Interviewer: A phenylalanine on one of the target's strands sits beside a helix, with an acidic loop nearby. That is our site, on a translation elongation factor EFG/EF2 domain-containing protein from Actinomycetes.

The target sequence is: MTEPRRFPPHPIRGVHVLRVPRGNCAPYINVTLDFEPAPEGFVFEAVDGVLDDWEWPEDVPSFLNHLVAGIEEELRHEDYGVVVATRAVLRHARAHQVDSGEYSFMLGGKYAVQEALGRAFGLTRRERGLH

The starting nanobody, numbered sequentially, is: EVQLVESGGGLVQPGGSLRLSCAASGRFFSSFYMGWFRQAPGQEREFVALITQDGSSTDYSDSAKGRFTISRDNAKNTVYLQMNSLKPEDTGVYFCAASFLRNLKAAYWGQGTQVTVSS

Folding the sequences together gives this model.
């Protein structure tokens, strides 16, 4: 009987997702996350000052909510087969008025998980479009 | 998304008590810092109380210390404000706030509940 792998097996820090638009309809993404072992389940928090570099008004909590949803949805994707025991910590985030939104933050969360899984286990999802 | 609905406001005499509730819908309640703010007519919203995600730590404004108690029930997605020894100065609309940030920036806000302390 194979024990399921817990994610993360050790702290994975400084996961930086940076996407800079190079054409129309490309999202701007700039987030930095740490992933730390938790006793069970999924916990999210953000450090103080995480919004200091935003060019967007700080009154838009939906961007952070979508980031968190993207992280949790990606972690729980059945293709990875991991036990989610994760504390995700947002260290830095930046948004642009035109190129950032709910979808760009959700994608940032998903991409950060994909990078972290690669660092932890070499896991990859099957290739997906960036859109 | 998250919606916050405050209740429990009303008219009370000085020295009385009220218990406010804030019911949250949506995801990630246990990851939110929760807070109470109040606003008197013609004034800016002012901080009243904060509670951490797991309820292990609280913070209060100087005017609330010793009289108000913030608490939360994560199983019911609800945060409370017990207000004792109410004074006319406590009159205002009380708002619940939920944020992933301890400083309550980028918060979801409720619509508020009116508290009136008057003879």
């Amino acid at each position: 009987m194979t024990e399921p792998r817990r994610f993360p097996p050790h702290p994975i820090r400084g996961v930086h997702v940076l996407r800079v638009p190079r054409g129309n309809c490309a999202p701007y993404i700039n987030v930095t996350l740490d992933f730390e072992p938790a006793p069970e389940g999924f916990v999210f928090e953000a450090v103080d000052g995480v919004l200091d570099d935003w060019e967007w008004p700080e009154d838009v909590p939906s961007f952070l909510n979508h980031l968190v949803a993207g992280i949790e949805e990606e972690l729980r994707h059945e293709d990875y087969g991991v036990v989610v025991a994760t504390r995700a910590v947002l260290r830095h985030a930046r948004a642009h008025q035109v190129d950032s939104g709910e979808y760009s933050f959700m994608l940032g969360g998903k991409y950060a998980v994909q990078e972290a899984l690669g660092r932890a286990f070499g896991l990859t999802r099957r290739e997906r479009g960036l859109h | 998304e998250v919606q916050l609905v405050e209740s429990g406001g009303g008219l009370v005499q000085p020295g009385g008590s009220l218990r406010l509730s804030c019911a949250a819908s949506g995801r990630f309640f246990s990851s939110f810092y929760m807070g109470w703010f109040r606003q008197a007519p013609g004034q800016e919203r002012e901080f009243v109380a904060l509670i951490t995600q797991d309820g292990s730590s609280t913070d209060y404004s100087d005017s609330a210390k010793g009289r108000f108690t913030i608490s939360r029930d994560n199983a019911k997605n609800t945060v409370y404000l017990q207000m004792n020894s109410l004074k006319p100065e406590d009159t205002g609309v009380y708002f619940c706030a939920a944020s992933f940030l301890r400083n309550l920036k980028a918060a979801y806000w409720g619509q508020g509940t009116q508290v009136t302390v008057s003879s």

How do they meet?

Designer: The binder's Phe100, in CDR3, rests against that phenylalanine, Phe44, and the helix residues Leu64, Asn65 and Val68. CDR1 reaches both strand and helix. All structures and outcomes here are computed predictions about the interface, not measurements.

Interviewer: In CDR1, Arg27 forms salt bridges with the target's Glu72 and Glu73, and Ser31 hydrogen-bonds to Phe44's backbone. Does mutating arginine 27 to lysine and serine 31 to lysine help or harm?

Designer: It harms predicted binding greatly, leaving no reliable pose. Lysine may be too long for position 31, but either mutation could be responsible.

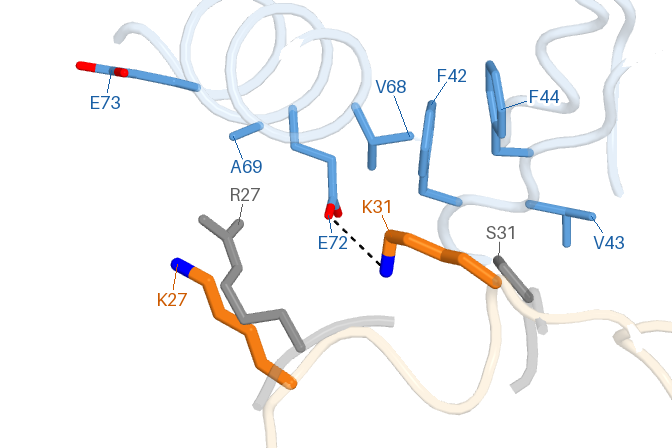
Arginine 27 and serine 31 to lysine near Phe44, Glu72 and Glu73, with old side chains gray, new ones orange and target residues blue. In every panel, a dashed line is a polar contact in that particular model; the text counts only contacts that most of the models share.

Interviewer: The binder's Ala107, in CDR3, grazes the target's Pro61. How does alanine 107 to proline change affinity?

Designer: Predicted affinity rises, making this the baseline. Proline also just grazes Pro61, but the binder's Lys105 gains a salt bridge with Asp52, and its Leu101 trades Ala46 for Leu64. Proline may act by shaping the loop.

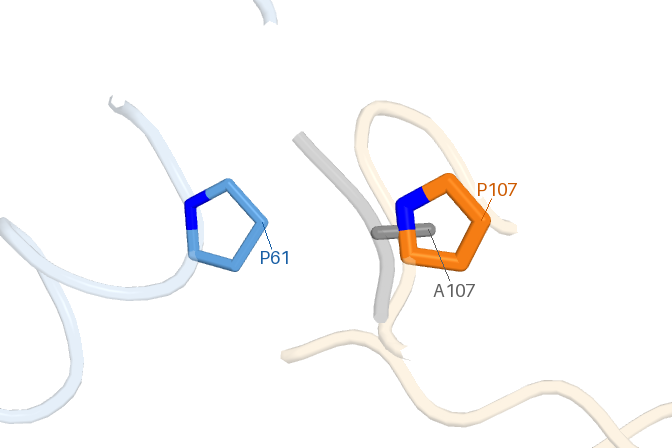
Alanine 107 to proline beside the target's Pro61.

Interviewer: Leu101 now touches the target's Leu51 and Leu64, while the binder's Asn103 has no lasting contact. Should I expect a boost from leucine 101 to isoleucine with asparagine 103 to serine?

Designer: Yes, a boost is predicted, and both carry forward. Ile101 meets Ala46, Asp48, Val50 and Leu51, and Ser103 hydrogen-bonds to Asp48 through backbone and side chain. The binder's Tyr33, Gln53 and Phe100 gain hydrogen bonds along the target strand, though its Lys105 and Ala106 lose contacts. The pair seems to reseat the binder.

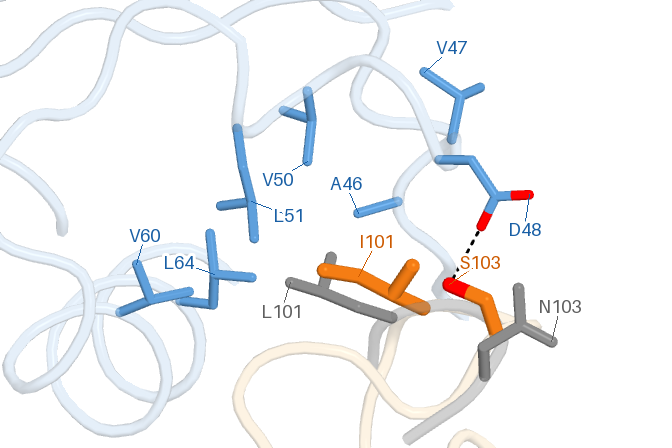
Leucine 101 to isoleucine and asparagine 103 to serine near Ala46, Asp48, Val50 and Leu51.

Interviewer: Phe100 keeps its original neighbours and now pairs backbones with the target's Ala46. Should phenylalanine 100 to leucine be avoided?

Designer: Yes, predicted binding drops sharply, with no dependable pose. Leucine is hydrophobic too, but probably too small to span strand and helix.

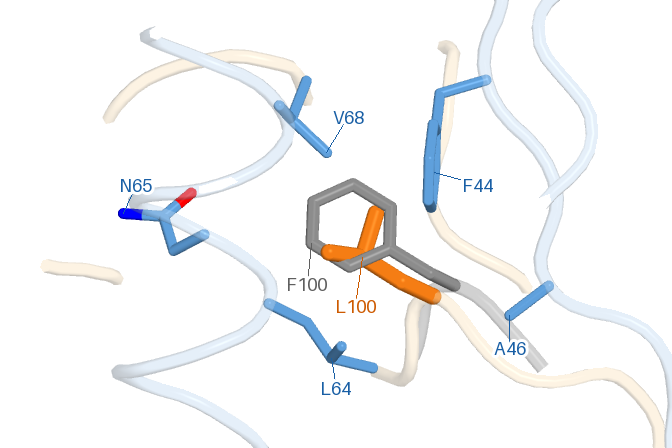
Phenylalanine 100 to leucine among Phe44, Leu64, Asn65 and Val68.

Interviewer: With phenylalanine 100 to tryptophan, against those same neighbours, does the binder attach better?

Designer: No, about as before in the prediction, so phenylalanine stays. Tryptophan keeps those contacts and adds a hydrogen bond to Pro61's backbone. Either aromatic ring apparently fills the space.

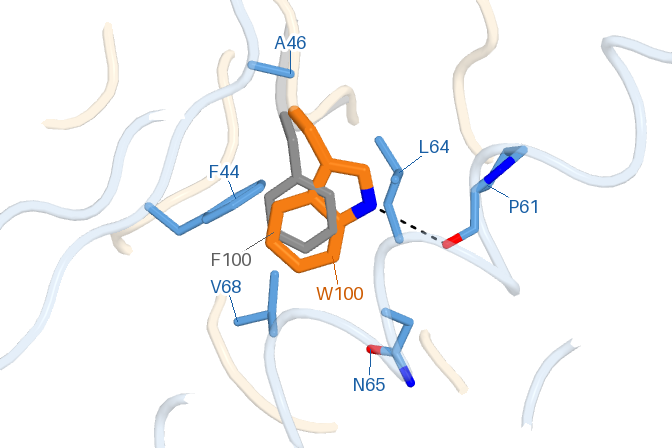
Phenylalanine 100 to tryptophan near Phe44, Pro61, Leu64 and Val68.

Interviewer: Ser56, in CDR2, has no stable contact, and Ile101 lies against the target's loop around Asp48. Does serine 56 to glycine with isoleucine 101 to glutamate help or harm?

Designer: It helps predicted binding and becomes the baseline. Gly56 stays out of contact. Glu101 touches Ala46 and Asp48 and hydrogen-bonds to Gly49's backbone. The binder's Arg102 gains a backbone hydrogen bond to Asp48, and Lys105 regains Asp52. These bonds may outweigh the repulsion between Glu101 and Asp48, though glycine could also contribute.

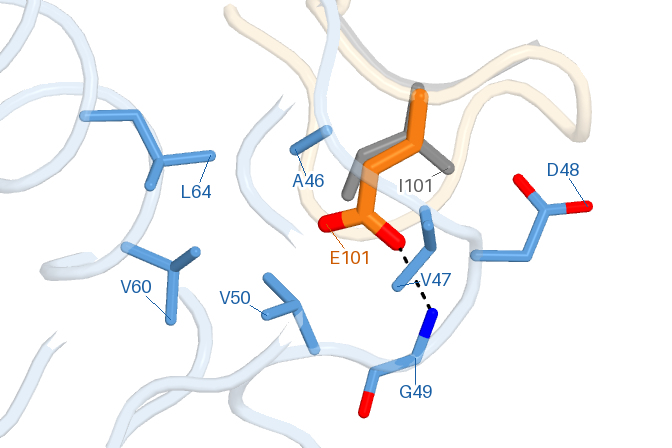
Isoleucine 101 to glutamate near Ala46, Asp48 and Gly49.

Interviewer: Ser103 holds the target's Asp48, while the binder's Tyr108 rests on Pro61 and hydrogen-bonds to its backbone. What do serine 103 to methionine and tyrosine 108 to isoleucine do?

Designer: Predicted affinity falls. Both still touch their partners, but each loses a side-chain hydrogen bond. Either missing hydroxyl could explain the decline.

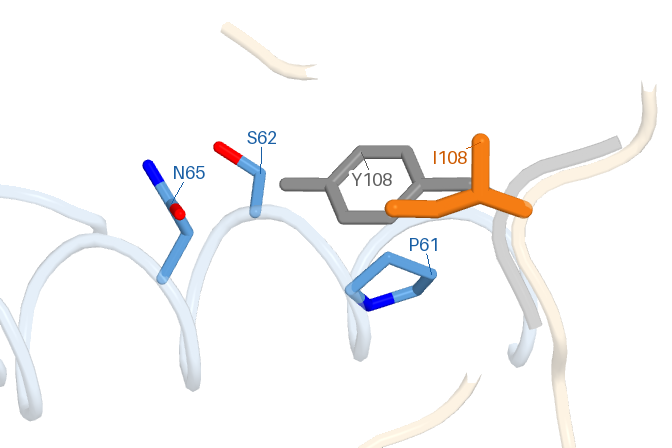
Tyrosine 108 to isoleucine near Pro61, Ser62 and Asn65.

Interviewer: Phe28, in CDR1, covers the target's Asn65, Val68, Ala69 and Glu72, and Glu101 bonds to Gly49. Should phenylalanine 28 to histidine with glutamate 101 to isoleucine boost binding?

Designer: No, expect a decline. His28 touches Val68 and hydrogen-bonds to Glu72, covering less helix. Ile101 meets Ala46, Asp48 and Leu51 without the Gly49 bond, and the Arg102 and Lys105 contacts vanish. Losses at either site could matter.

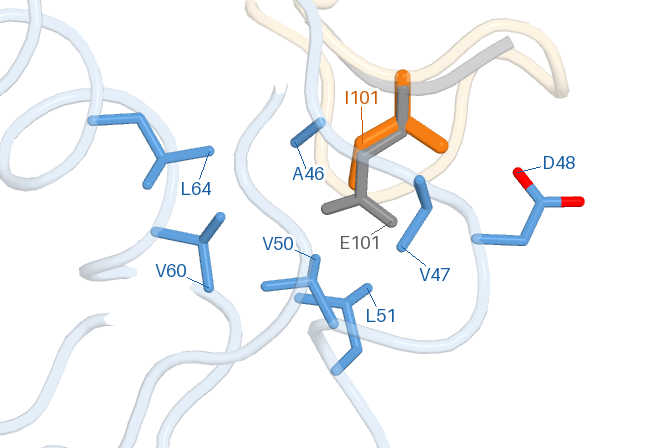
Glutamate 101 to isoleucine near Ala46, Asp48 and Leu51.

Interviewer: At those same helix and loop contacts, should I avoid phenylalanine 28 to glutamine with glutamate 101 to tryptophan?

Designer: Yes, predicted binding drops steeply, and no trustworthy pose emerges. Glutamine may cover the helix poorly, or tryptophan may crowd the loop.

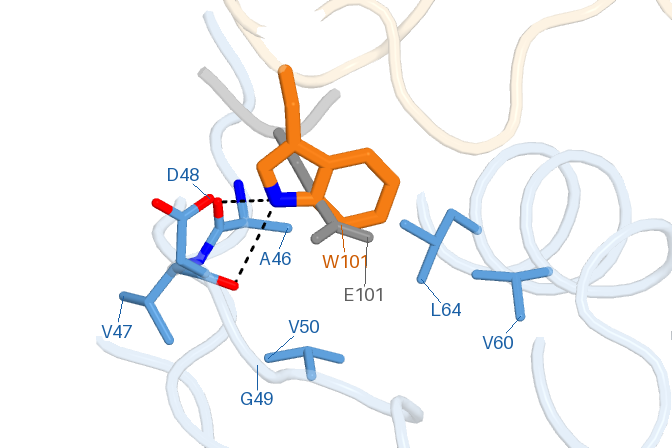
Glutamate 101 to tryptophan near Ala46, Asp48 and Gly49.

Interviewer: Phe100 still sits between Phe44 and the helix. On the present baseline, does phenylalanine 100 to leucine make the binder attach better?

Designer: No, it is predicted to attach far less well, again without a credible pose. The revised loop apparently cannot compensate for the missing ring.

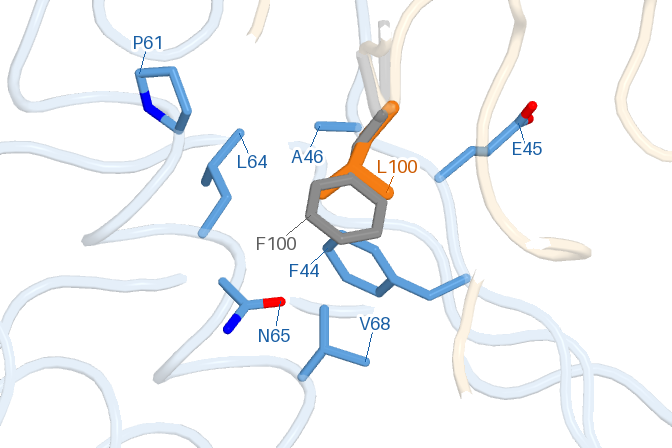
Phenylalanine 100 to leucine, overlaid on the baseline's pose, near Phe44, Leu64 and Val68.

Interviewer: Its neighbour Arg102 bonds to the target's Asp48 through its backbone. Does combining phenylalanine 100 to leucine with arginine 102 to glutamine help or harm?

Designer: It harms predicted binding severely, and the pose is uncertain. Leucine alone does that, so we learn little about glutamine.

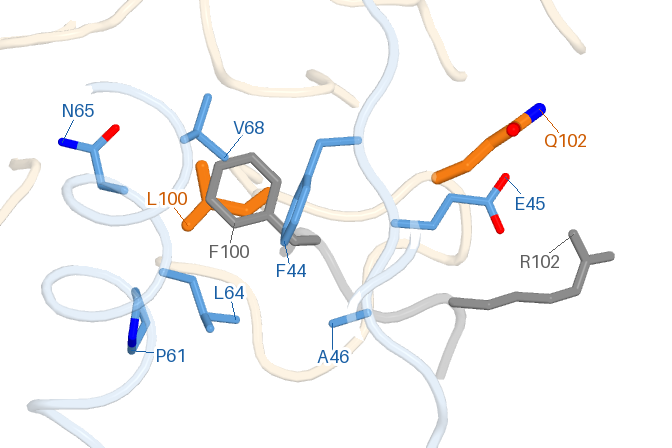
Phenylalanine 100 to leucine, with arginine 102 to glutamine, near Phe44, Ala46 and Leu64.

Interviewer: Arg27 pairs with the target's Glu72 and Glu73, and Glu101 with Gly49. Describe the effect of arginine 27 to tyrosine with glutamate 101 to glutamine.

Designer: Predicted affinity holds steady, and the baseline stands. Tyr27 only brushes Asn65, while Gln101 keeps the Gly49 bond without repelling Asp48. Perhaps a loss and a gain cancel, or neither charge is essential.

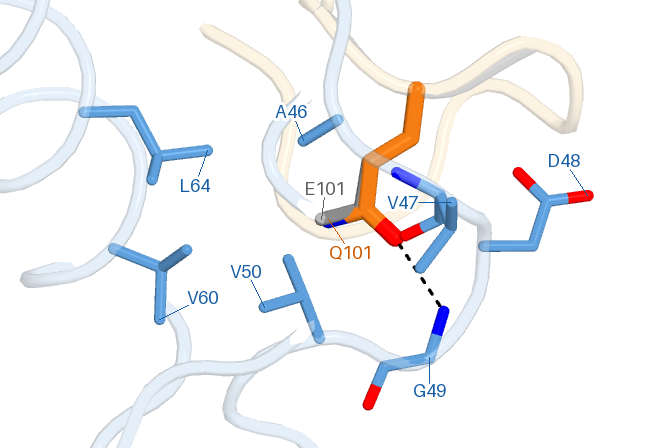
Glutamate 101 to glutamine near Ala46, Asp48 and Gly49.

Interviewer: Take Arg27's salt bridges and Arg102's backbone bond to Asp48. Should I expect a boost from arginine 27 to serine with arginine 102 to methionine?

Designer: No, expect a large decline. Ser27 just skims Asn65, and Met102 keeps the backbone bond. Removing two positive charges may weaken attraction to this acidic site, but the tyrosine variant suggests the lost salt bridges aren't the whole explanation.

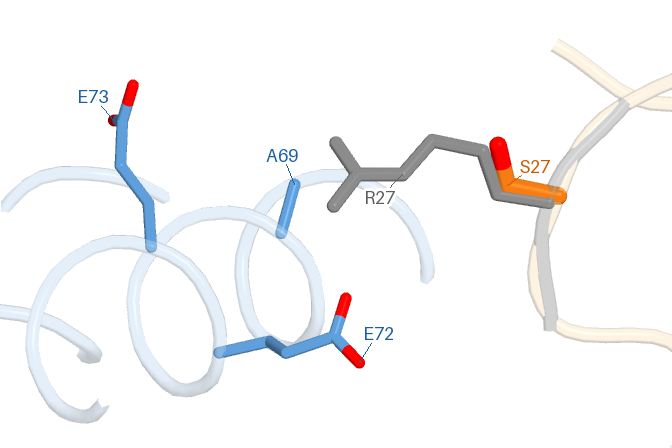
Arginine 27 to serine near Ala69, Glu72 and Glu73.

Interviewer: Pro107 hardly reaches the target's Pro61. Should reverting proline 107 to alanine be avoided?

Designer: Not necessarily; it's predicted to be neutral, though proline stays. Alanine makes the same faint contact. Perhaps the other loop mutations now supply what proline offered earlier.

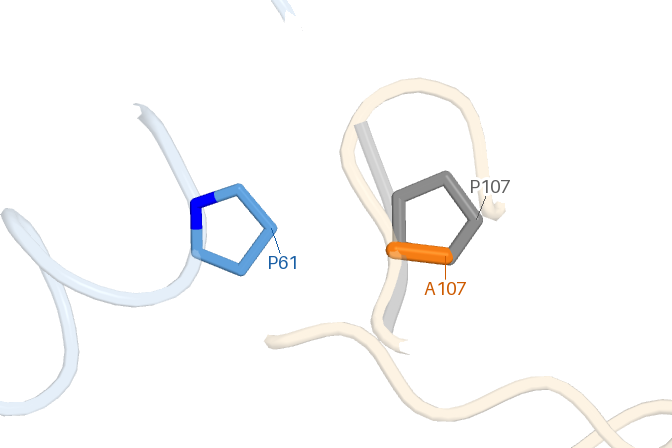
Proline 107 to alanine beside Pro61.

Interviewer: Given Arg27's salt bridges and Pro107's light touch, does the binder attach better after arginine 27 to histidine with proline 107 to leucine?

Designer: No, predicted attachment is much weaker. His27 finds no steady partner, the binder's Phe28 loses Glu72, and Leu107 scarcely meets Pro61. CDR1 may loosen on the helix, though leucine could also disturb CDR3.

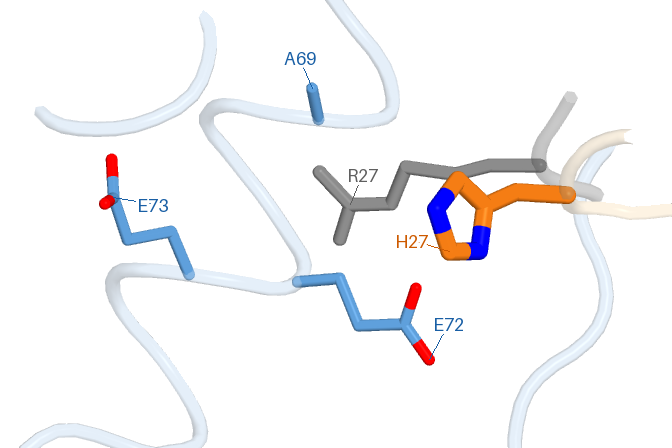
Arginine 27 to histidine near Ala69, Glu72 and Glu73.

Interviewer: Ser31 nestles against the target's Phe44 and bonds to its backbone. Does serine 31 to threonine help or harm?

Designer: It harms predicted binding. The hydrogen bond survives, but the packing against Phe44 goes, suggesting that the extra methyl spoils a close fit.

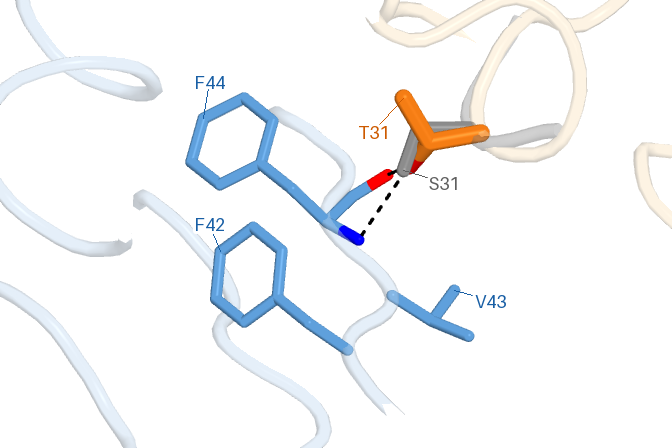
Serine 31 to threonine near Phe42, Val43 and Phe44.

Interviewer: Which design comes out best overall?

Designer: The baseline carrying Gly56, Glu101, Ser103 and Pro107. It has a confident modelled interface and is predicted to bind far better than the starting nanobody.

Its sequence is: EVQLVESGGGLVQPGGSLRLSCAASGRFFSSFYMGWFRQAPGQEREFVALITQDGGSTDYSDSAKGRFTISRDNAKNTVYLQMNSLKPEDTGVYFCAASFERSLKAPYWGQGTQVTVSS

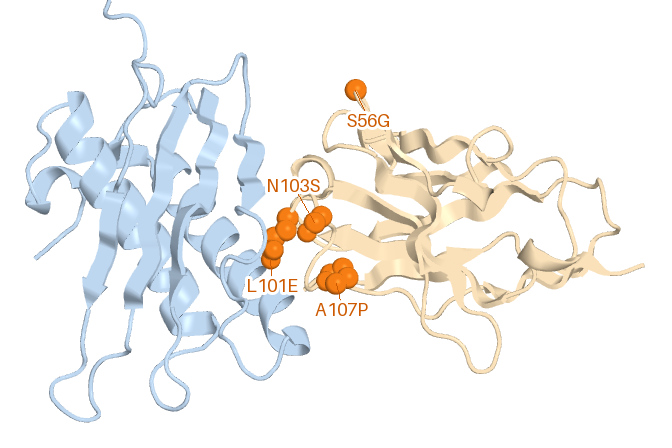
The final complex, with the target pale blue, the binder pale orange and side chains that differ from the start as orange spheres.

Interviewer: So what does this target want from a binder?

Designer: The predictions favor an aromatic ring at binder position 100, between the target's Phe44 and its helix, and a small serine at 31 against the strand. For the target's Asp48 and Gly49, they favor hydrogen-bonding partners: glutamate or perhaps glutamine at 101, and serine at 103, with Lys105 reaching Asp52. Along the helix they favor keeping Phe28, Tyr108 and Arg27, although those change only in paired mutations, and one variant does without Arg27. Position 107 accepts proline or alanine in the finished loop. They argue against leucine at 100, extra bulk at 31 and, more tentatively, removing the arginines at 27 and 102 together.